# Nanobody substitutions at the strand face of ribosomal protein bS16

A phenylalanine on one of the target's strands lies at the middle of this site, where several nanobody side chains gather around its ring. The target is bacterial bS16, a protein of the small ribosomal subunit. Every structure here is a prediction, and every judgment about binding is computed from those modelled interfaces, not measured.

Target sequence: MAVKIRMKRMGKKKKPFYRIVVADARAPRDGKFIEEVGFYNPCQEPVELKLDAEAIQGWIKNGAKPTDTVAALLKKENIIG

Starting nanobody (VHH): QVQLQESGGGLVQAGGSLRLSCAASGSSIKNSPVGWYRQAPGKQRELVAAIFRRGGIVYANSVKGRFTISRDNAANTVYLQMNSLKPEDTAVYYCNVMAVDDDGGADDYWGQGTQVTVSS

Predicted starting complex, target first:
Amino acid sequence: MAVKIRMKRMGKKKKPFYRIVVADARAPRDGKFIEEVGFYNPCQEPVELKLDAEAIQGWIKNGAKPTDTVAALLKKENIIG
Amino acid sequence: QVQLQESGGGLVQAGGSLRLSCAASGSSIKNSPVGWYRQAPGKQRELVAAIFRRGGIVYANSVKGRFTISRDNAANTVYLQMNSLKPEDTAVYYCNVMAVDDDGGADDYWGQGTQVTVSS
Repeated sequence: MAVKIRMKRMGKKKKPFYRIVVADARAPRDGKFIEEVGFYNPCQEPVELKLDAEAIQGWIKNGAKPTDTVAALLKKENIIG
Repeated sequence: QVQLQESGGGLVQAGGSLRLSCAASGSSIKNSPVGWYRQAPGKQRELVAAIFRRGGIVYANSVKGRFTISRDNAANTVYLQMNSLKPEDTAVYYCNVMAVDDDGGADDYWGQGTQVTVSS
């Protein structure tokens, strides 16, 4: 069973605002999740990015896989290499 | 099942303060992630402040330094202290609690919202 760290859209499609969540990979993107670990608003200037780094690192250590988009954000914030 | 009731909104002059409350019933919100969001007319709902499951606190850039989120586990209540209010803070404010449901996943519970109007 795969656990992912992925974005869950909260805003409208044209003005997205995201929660960054840990979820079962089989769960719908906008469905239930295990834990919320961040918030990302790409429509703000400057961009709003709030991450629970300790929780994220713990989940990754236990085998959770960030999506490509989330991984890029984590690298930007020096949470992963 | 969690039911959430916001209160404390109202009309206030710019520079003033309000304290919002979110009383939870049905289940304890101890150790649940909680948050405050807001939605102005014609805009999408946006984050104001949140407490992560592990205790970390975050604020939207627009309210940092002016707003304080807190919770009282004994009262099963979440608070938002809003200082130095500005007209752009005008919105309906919603409480959010993420509670684990019967199948082990977390899902959102939302209050009905409380209106905050800041006049210039």

Residues are numbered sequentially along each chain, not by an antibody scheme. The central ring is target Phe39, which meets binder Leu47, Ala50, Phe52 and Val58. The binder's CDR2 loop also reaches target Glu35, while CDR3 lies against target Arg19, Lys32 and Phe33. Each trial modifies the incumbent, the best design so far, and is compared with it.

## The charged contacts of CDR3 and CDR2

Trial 1 puts alanine in place of Asp107 and valine in place of Asp108, both in CDR3, and is predicted to weaken binding greatly. In the incumbent, Asp108 forms a salt bridge with target Arg19, while Asp107 only grazes target Lys32. The variant has no reliable pose. Losing the bridge is a plausible cause, but the two substitutions cannot be separated.

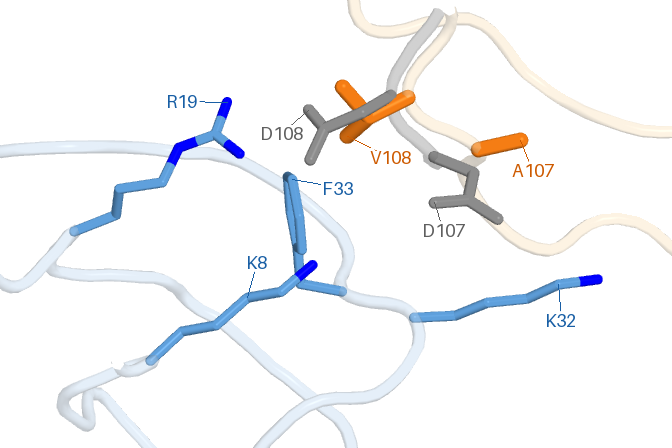
Ala107 and Val108 are laid onto the incumbent's pose near target Lys8, Arg19, Lys32 and Phe33, with old side chains gray, new ones orange and target residues blue. The close-ups each come from a single predicted structure, whose polar contacts are dashed; some don't hold up in repeat predictions, and the text doesn't count them.

In trial 2, tyrosines in place of CDR2's Arg53 and Arg54 sharply weaken predicted binding. Both arginines form salt bridges with target Glu35, and Arg54 also rests against target Ala55. The variant cannot be placed with confidence, perhaps because neutral rings leave that glutamate without its positive partners.

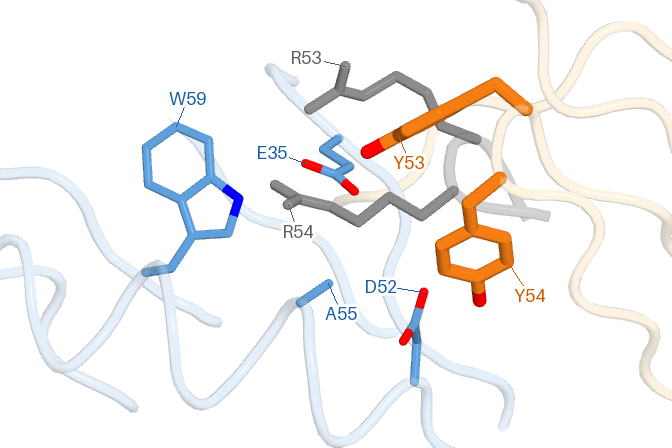
Tyrosines in place of Arg53 and Arg54 are overlaid on the incumbent's pose beside target Glu35, Asp52, Ala55 and Trp59.

## The central strand and its neighbours

Trial 3 tries phenylalanine in place of Ala50 in CDR2, and predicted binding stays about level. The ring keeps alanine's contact with target Phe39 and reaches target Glu36. Binder Tyr37 also meets Phe39, and binder Arg53 gains a hydrogen bond to the backbone of target Ile34. These additions bring no evident benefit, so alanine stays.

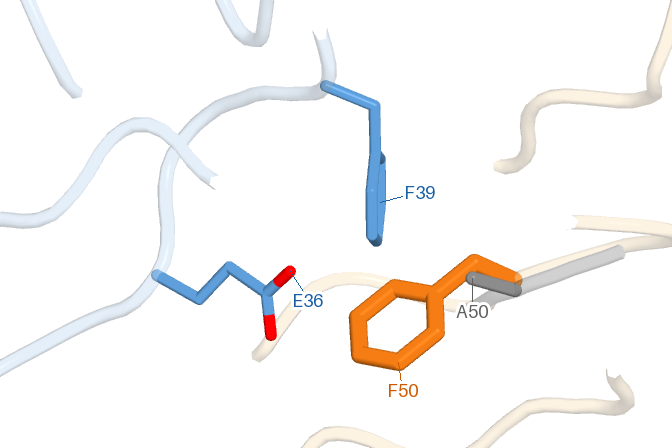
Phenylalanine in place of Ala50 is shown with target Glu36 and Phe39.

With isoleucine in place of Phe52 in CDR2 and glutamate in place of Asn96 in CDR3, trial 4 is predicted to weaken binding. The incumbent's Phe52 spreads across target Glu36, Val37, Gly38, Phe39 and Asp52, and its Asn96 hydrogen-bonds to target Arg19. No dependable pose emerges. A branched side chain may cover the strand less well than a flat ring, though the glutamate could also be responsible.

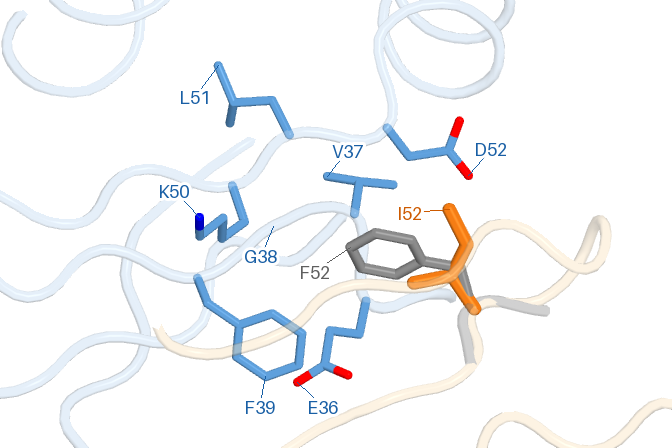
Isoleucine in place of Phe52 is laid onto the incumbent's pose among target Glu36 to Phe39 and Lys50 to Asp52.

Trial 5, phenylalanine in place of Arg54 alone, is predicted to weaken binding severely. The ring cannot reproduce arginine's salt bridge with target Glu35, and the variant's position is uncertain even with binder Arg53 intact. Together with the tyrosine pair, this suggests that position 54 needs charge more than aromatic bulk.

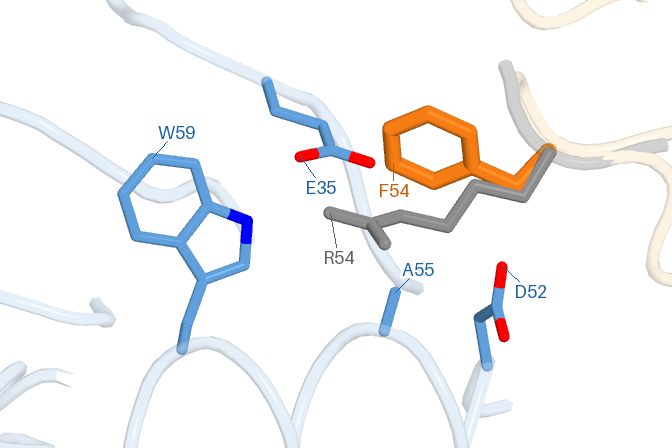
Phenylalanine in place of Arg54 appears with target Glu35, Asp52, Ala55 and Trp59.

## Around the target's Phe33 and Phe39

Trial 6 puts isoleucine in place of Met98 in CDR3 and is predicted to strengthen binding, making this variant the incumbent. Methionine touches target Arg19, Phe33 and Glu36. Isoleucine keeps Phe33 and Glu36, while the hydrogen bond from binder Asn96 to Arg19 disappears. A compact, less flexible side chain may fit better here, but the contacts alone do not explain the gain.

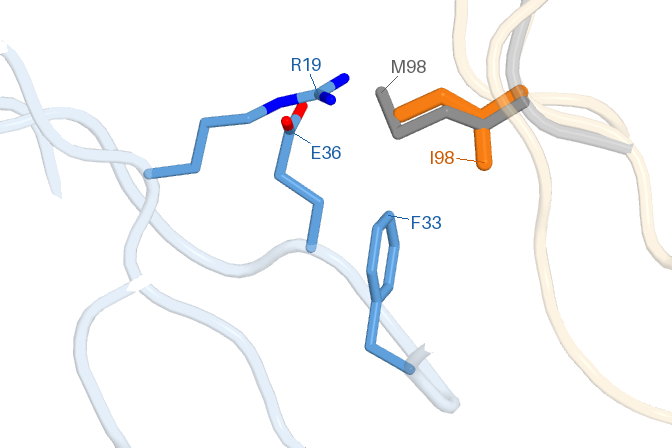
Isoleucine in place of Met98 is drawn with target Arg19, Phe33 and Glu36.

Glutamine in place of CDR3's Ala106, in trial 7, makes little difference to predicted binding. Alanine lies against target Phe33 and shares a backbone-to-backbone hydrogen bond with it. Glutamine touches target Phe33 and Ile34 but loses that bond, while binder Asn96 regains its bond to target Arg19. The changes may offset each other, and the incumbent stands.

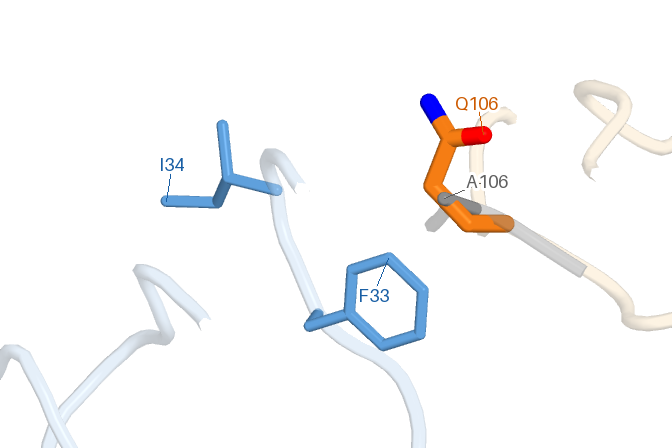
Glutamine in place of Ala106 sits beside target Phe33 and Ile34.

Trial 8 combines arginine in place of Lys30 in CDR1 with leucine in place of Phe52, and predicted binding is much weaker. Lys30 has no consistent target contact, whereas Phe52 covers the central strand and now reaches target Leu51 too. That makes the lost ring the likelier cause, although a paired change without a trustworthy pose cannot settle it.

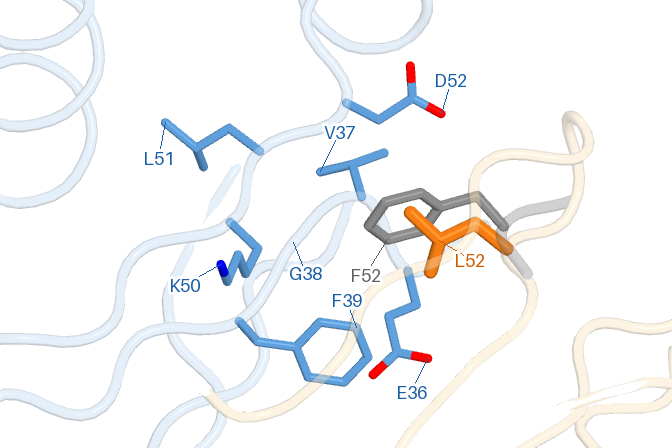
Leucine in place of Phe52 is shown among target Glu36 to Phe39 and Lys50 to Asp52.

In trial 9, asparagine in place of Ala50 and tyrosine in place of Ala106 are predicted to weaken binding. They still touch target Phe39 and Phe33, respectively, but the pose shifts. The backbone bond to Phe33 is lost, as is the salt bridge between binder Asp103 and target Lys32. Either larger side chain might be displacing the binder.

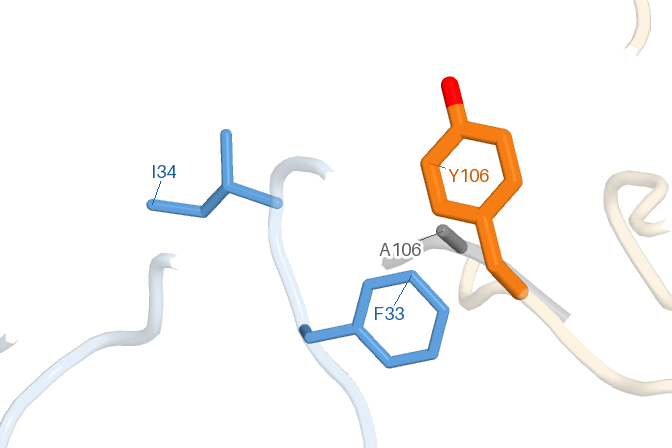
Tyrosine in place of Ala106 appears with target Phe33 and Ile34.

Trial 10 tries serine in place of Ala106, which strengthens predicted binding. Serine retains the packing and backbone bond with target Phe33 and adds hydrogen bonds to the backbone of target Phe33 and Ile34. Binder Asn96 also recovers its bond to target Arg19. A small hydroxyl group seems able to reach the strand without disturbing the backbone pairing. Ser106 joins Ile98 in the incumbent.

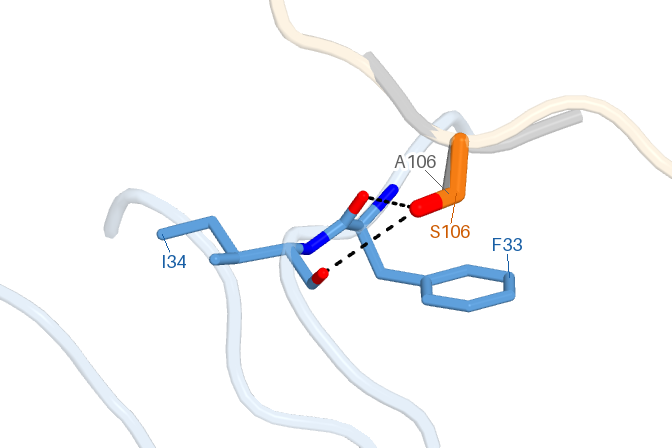
Serine in place of Ala106 is drawn beside target Phe33 and Ile34.

## The CDR2 packing surface

Leucine in place of Phe52, alone in trial 11, is predicted to weaken binding greatly. The incumbent's ring touches target Val37, Gly38, Phe39, Leu51 and Asp52, of which leucine keeps only Phe39 and Asp52. Glycine has no side chain, so the strand probably offers a flat patch that suits an aromatic ring. This reading also fits the paired substitutions in trials 4 and 8.

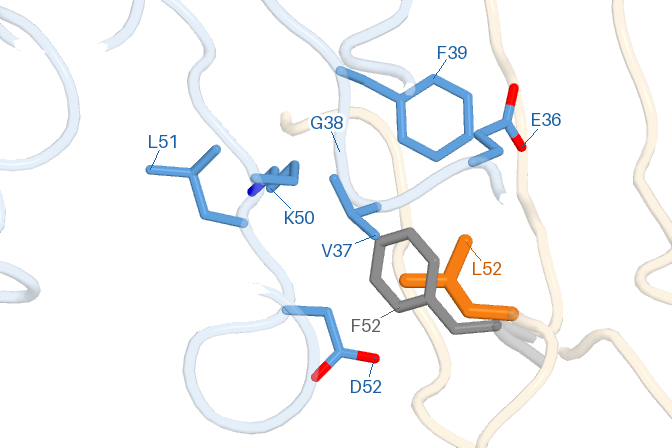
Leucine in place of Phe52 is seen with target Glu36 to Phe39 and Lys50 to Asp52.

Trial 12 puts phenylalanine in place of CDR2's Val58, and predicted binding weakens sharply. The ring keeps valine's contacts with target Phe39 and Lys50 and adds target Glu48, while binder Asn61 gains a bond to the backbone of target Pro46. However, binder Phe52 exchanges target Leu51 and Asp52 for Lys50, and binder Glu46 loses its hydrogen bond to target Gln44. The extra bulk may unseat the neighbouring ring.

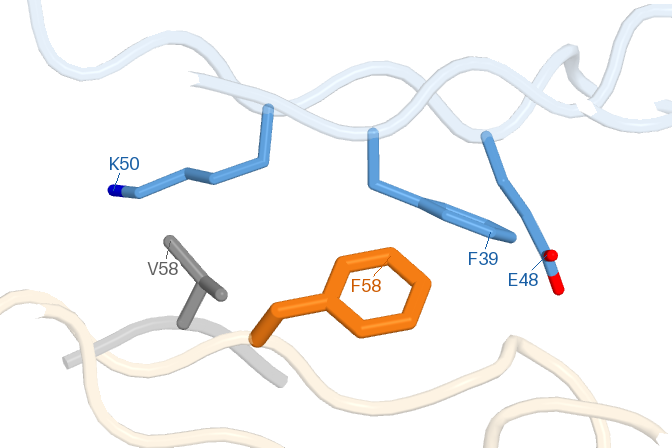
Phenylalanine in place of Val58 is shown with target Phe39, Glu48 and Lys50.

## Near the target's Arg19 and Lys32

Trial 13 pairs threonine in place of Ser106 with leucine in place of Asp108, and binding is predicted to be far weaker. Leucine cannot form the salt bridge to target Arg19, and threonine's extra methyl may crowd the spot where serine bonds to the target backbone. The pose is unreliable. As in trial 1, a large loss accompanies removal of Asp108, but neither trial isolates it.

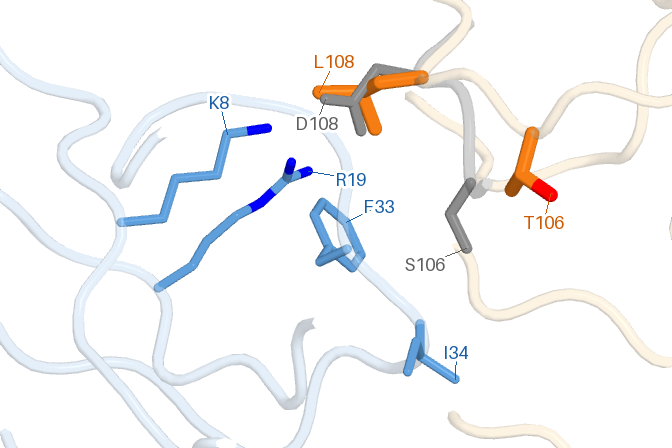
Thr106 and Leu108 are overlaid on the incumbent's pose with target Lys8, Arg19, Phe33 and Ile34.

Tryptophan in place of Ala50 and threonine in place of CDR3's Asp101 weaken predicted binding in trial 14. Tryptophan touches target Glu36 as well as Phe39, but binder Val58 loses contact with Phe39. Threonine only brushes target Lys32, where aspartate forms a salt bridge. Crowding, lost charge or both could account for the result.

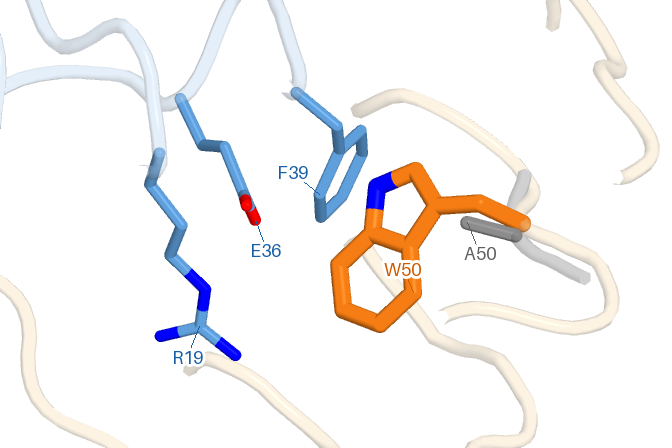
Tryptophan in place of Ala50 appears with target Arg19, Glu36 and Phe39.

Trial 15 puts threonine in place of Val100 and isoleucine in place of Gly105, both in CDR3, and is predicted to strengthen binding. Position 100 has no steady target contact before or after. Glycine scarcely reaches target Lys32 and Phe33, whereas isoleucine packs against Lys32, as binder Asp107 now does too.

Covering the lysine's hydrocarbon stem may outweigh the losses, which are binder Asp101's salt bridge to it and the hydrogen bonds from binder Glu46 and Asn96 to target Gln44 and Arg19. Neither substitution can take sole credit, and both enter the incumbent.

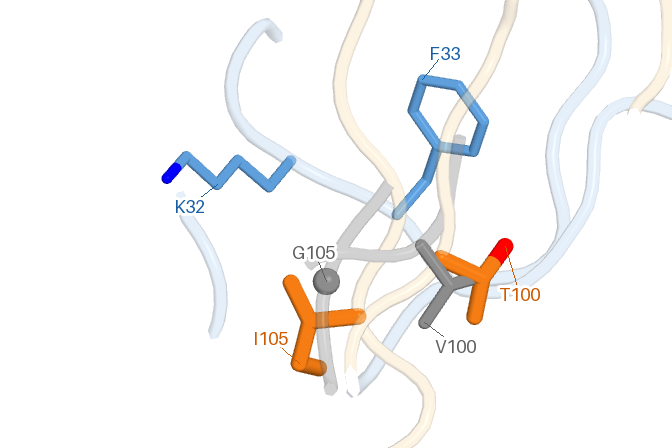
Isoleucine in place of Gly105 and threonine in place of Val100 are drawn with target Lys32 and Phe33.

## CDR1 and the interface rim

In trial 16, threonine in place of the binder's Pro33 in CDR1 is predicted to weaken binding. Proline makes no steady contact, threonine just grazes target Glu36, and binder Asn96 regains its bond to target Arg19. These contacts do not explain the loss, though proline's rigidity may help shape the loop.

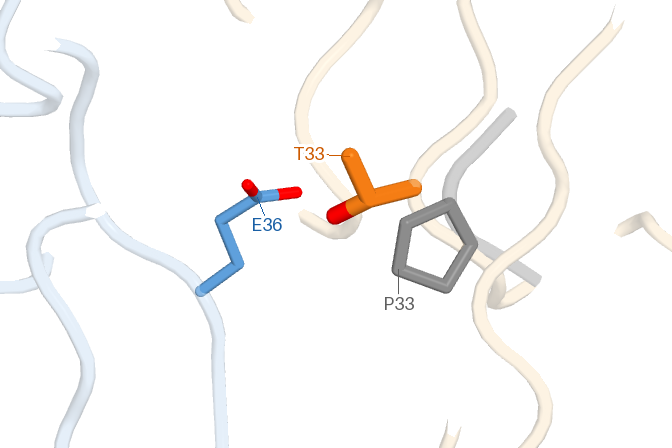
Threonine in place of binder Pro33 is shown near target Glu36.

Trial 17, valine in place of CDR1's Ile29, leaves predicted binding essentially unchanged and is not kept. Neither side chain steadily touches the target. Elsewhere, binder Arg45 meets target Met10 and binder Glu46 bonds to target Gln44, while binder Asp107 loses a salt bridge with target Lys32.

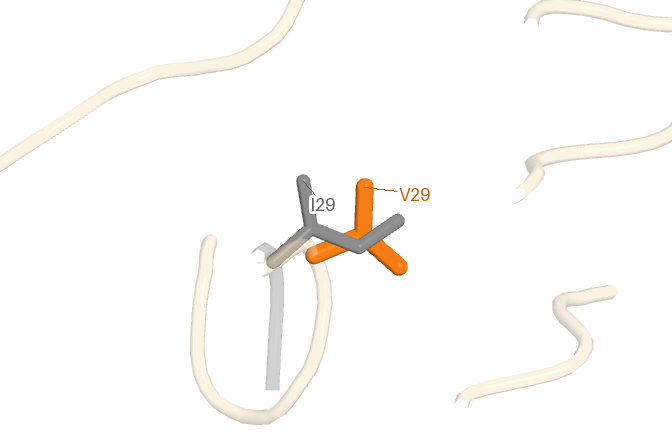
Valine in place of Ile29 is shown with no target residue near enough to draw.

Trial 18 combines threonine in place of Pro33 with tyrosine in place of Ile105, greatly weakening predicted binding. Tyrosine still lies against target Lys32, but binder Asp107 loses both its packing and its salt bridge there. Gains between binder Glu46 and target Gln44, and from binder Asn96 and Asp108 to target Arg19, do not compensate. The loss exceeds that with Thr33 alone, suggesting that tyrosine adds a cost, perhaps by crowding Asp107.

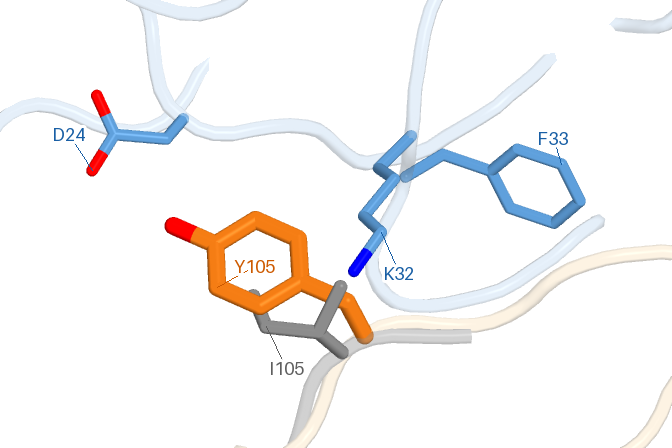
Tyrosine in place of Ile105 appears with target Asp24, Lys32 and Phe33.

## The interface as a whole

The best design overall is the incumbent from trial 15, carrying Ile98, Thr100, Ile105 and Ser106. Its interface is modelled with confidence, and it is predicted to bind far more strongly than the starting nanobody.

Final sequence: QVQLQESGGGLVQAGGSLRLSCAASGSSIKNSPVGWYRQAPGKQRELVAAIFRRGGIVYANSVKGRFTISRDNAANTVYLQMNSLKPEDTAVYYCNVIATDDDGISDDYWGQGTQVTVSS

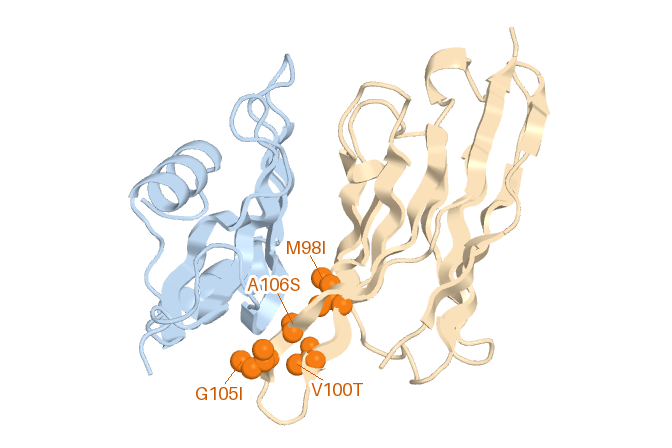
The final complex has the target in pale blue and the binder in pale orange, with side chains that differ from the start as orange spheres.

In CDR2, the predictions favor a flat phenylalanine ring at binder position 52 over target Gly38 and Phe39, with a compact valine at 58. Alanine suffices at 50. They also favor positive charge facing target Glu35, most clearly at binder position 54.

In CDR3, they favor isoleucine at 98 against target Phe33 and a small hydrogen-bonding serine at 106 beside the target backbone. Paired substitutions lend less direct support to aspartate at 108, which bridges target Lys8 and Arg19 in the final model, and to isoleucine at 105 against target Lys32, accompanied by threonine at 100.

The predictions argue against aliphatic replacements for binder Phe52, aromatic rings at 54 or 58 and probably 105, threonine in place of Pro33 and, more tentatively, hydrophobic replacements for Asp108. Larger side chains at 50, 58 and 106 can add contacts, but none of those tried, apart from the small step to serine at 106, strengthens predicted binding.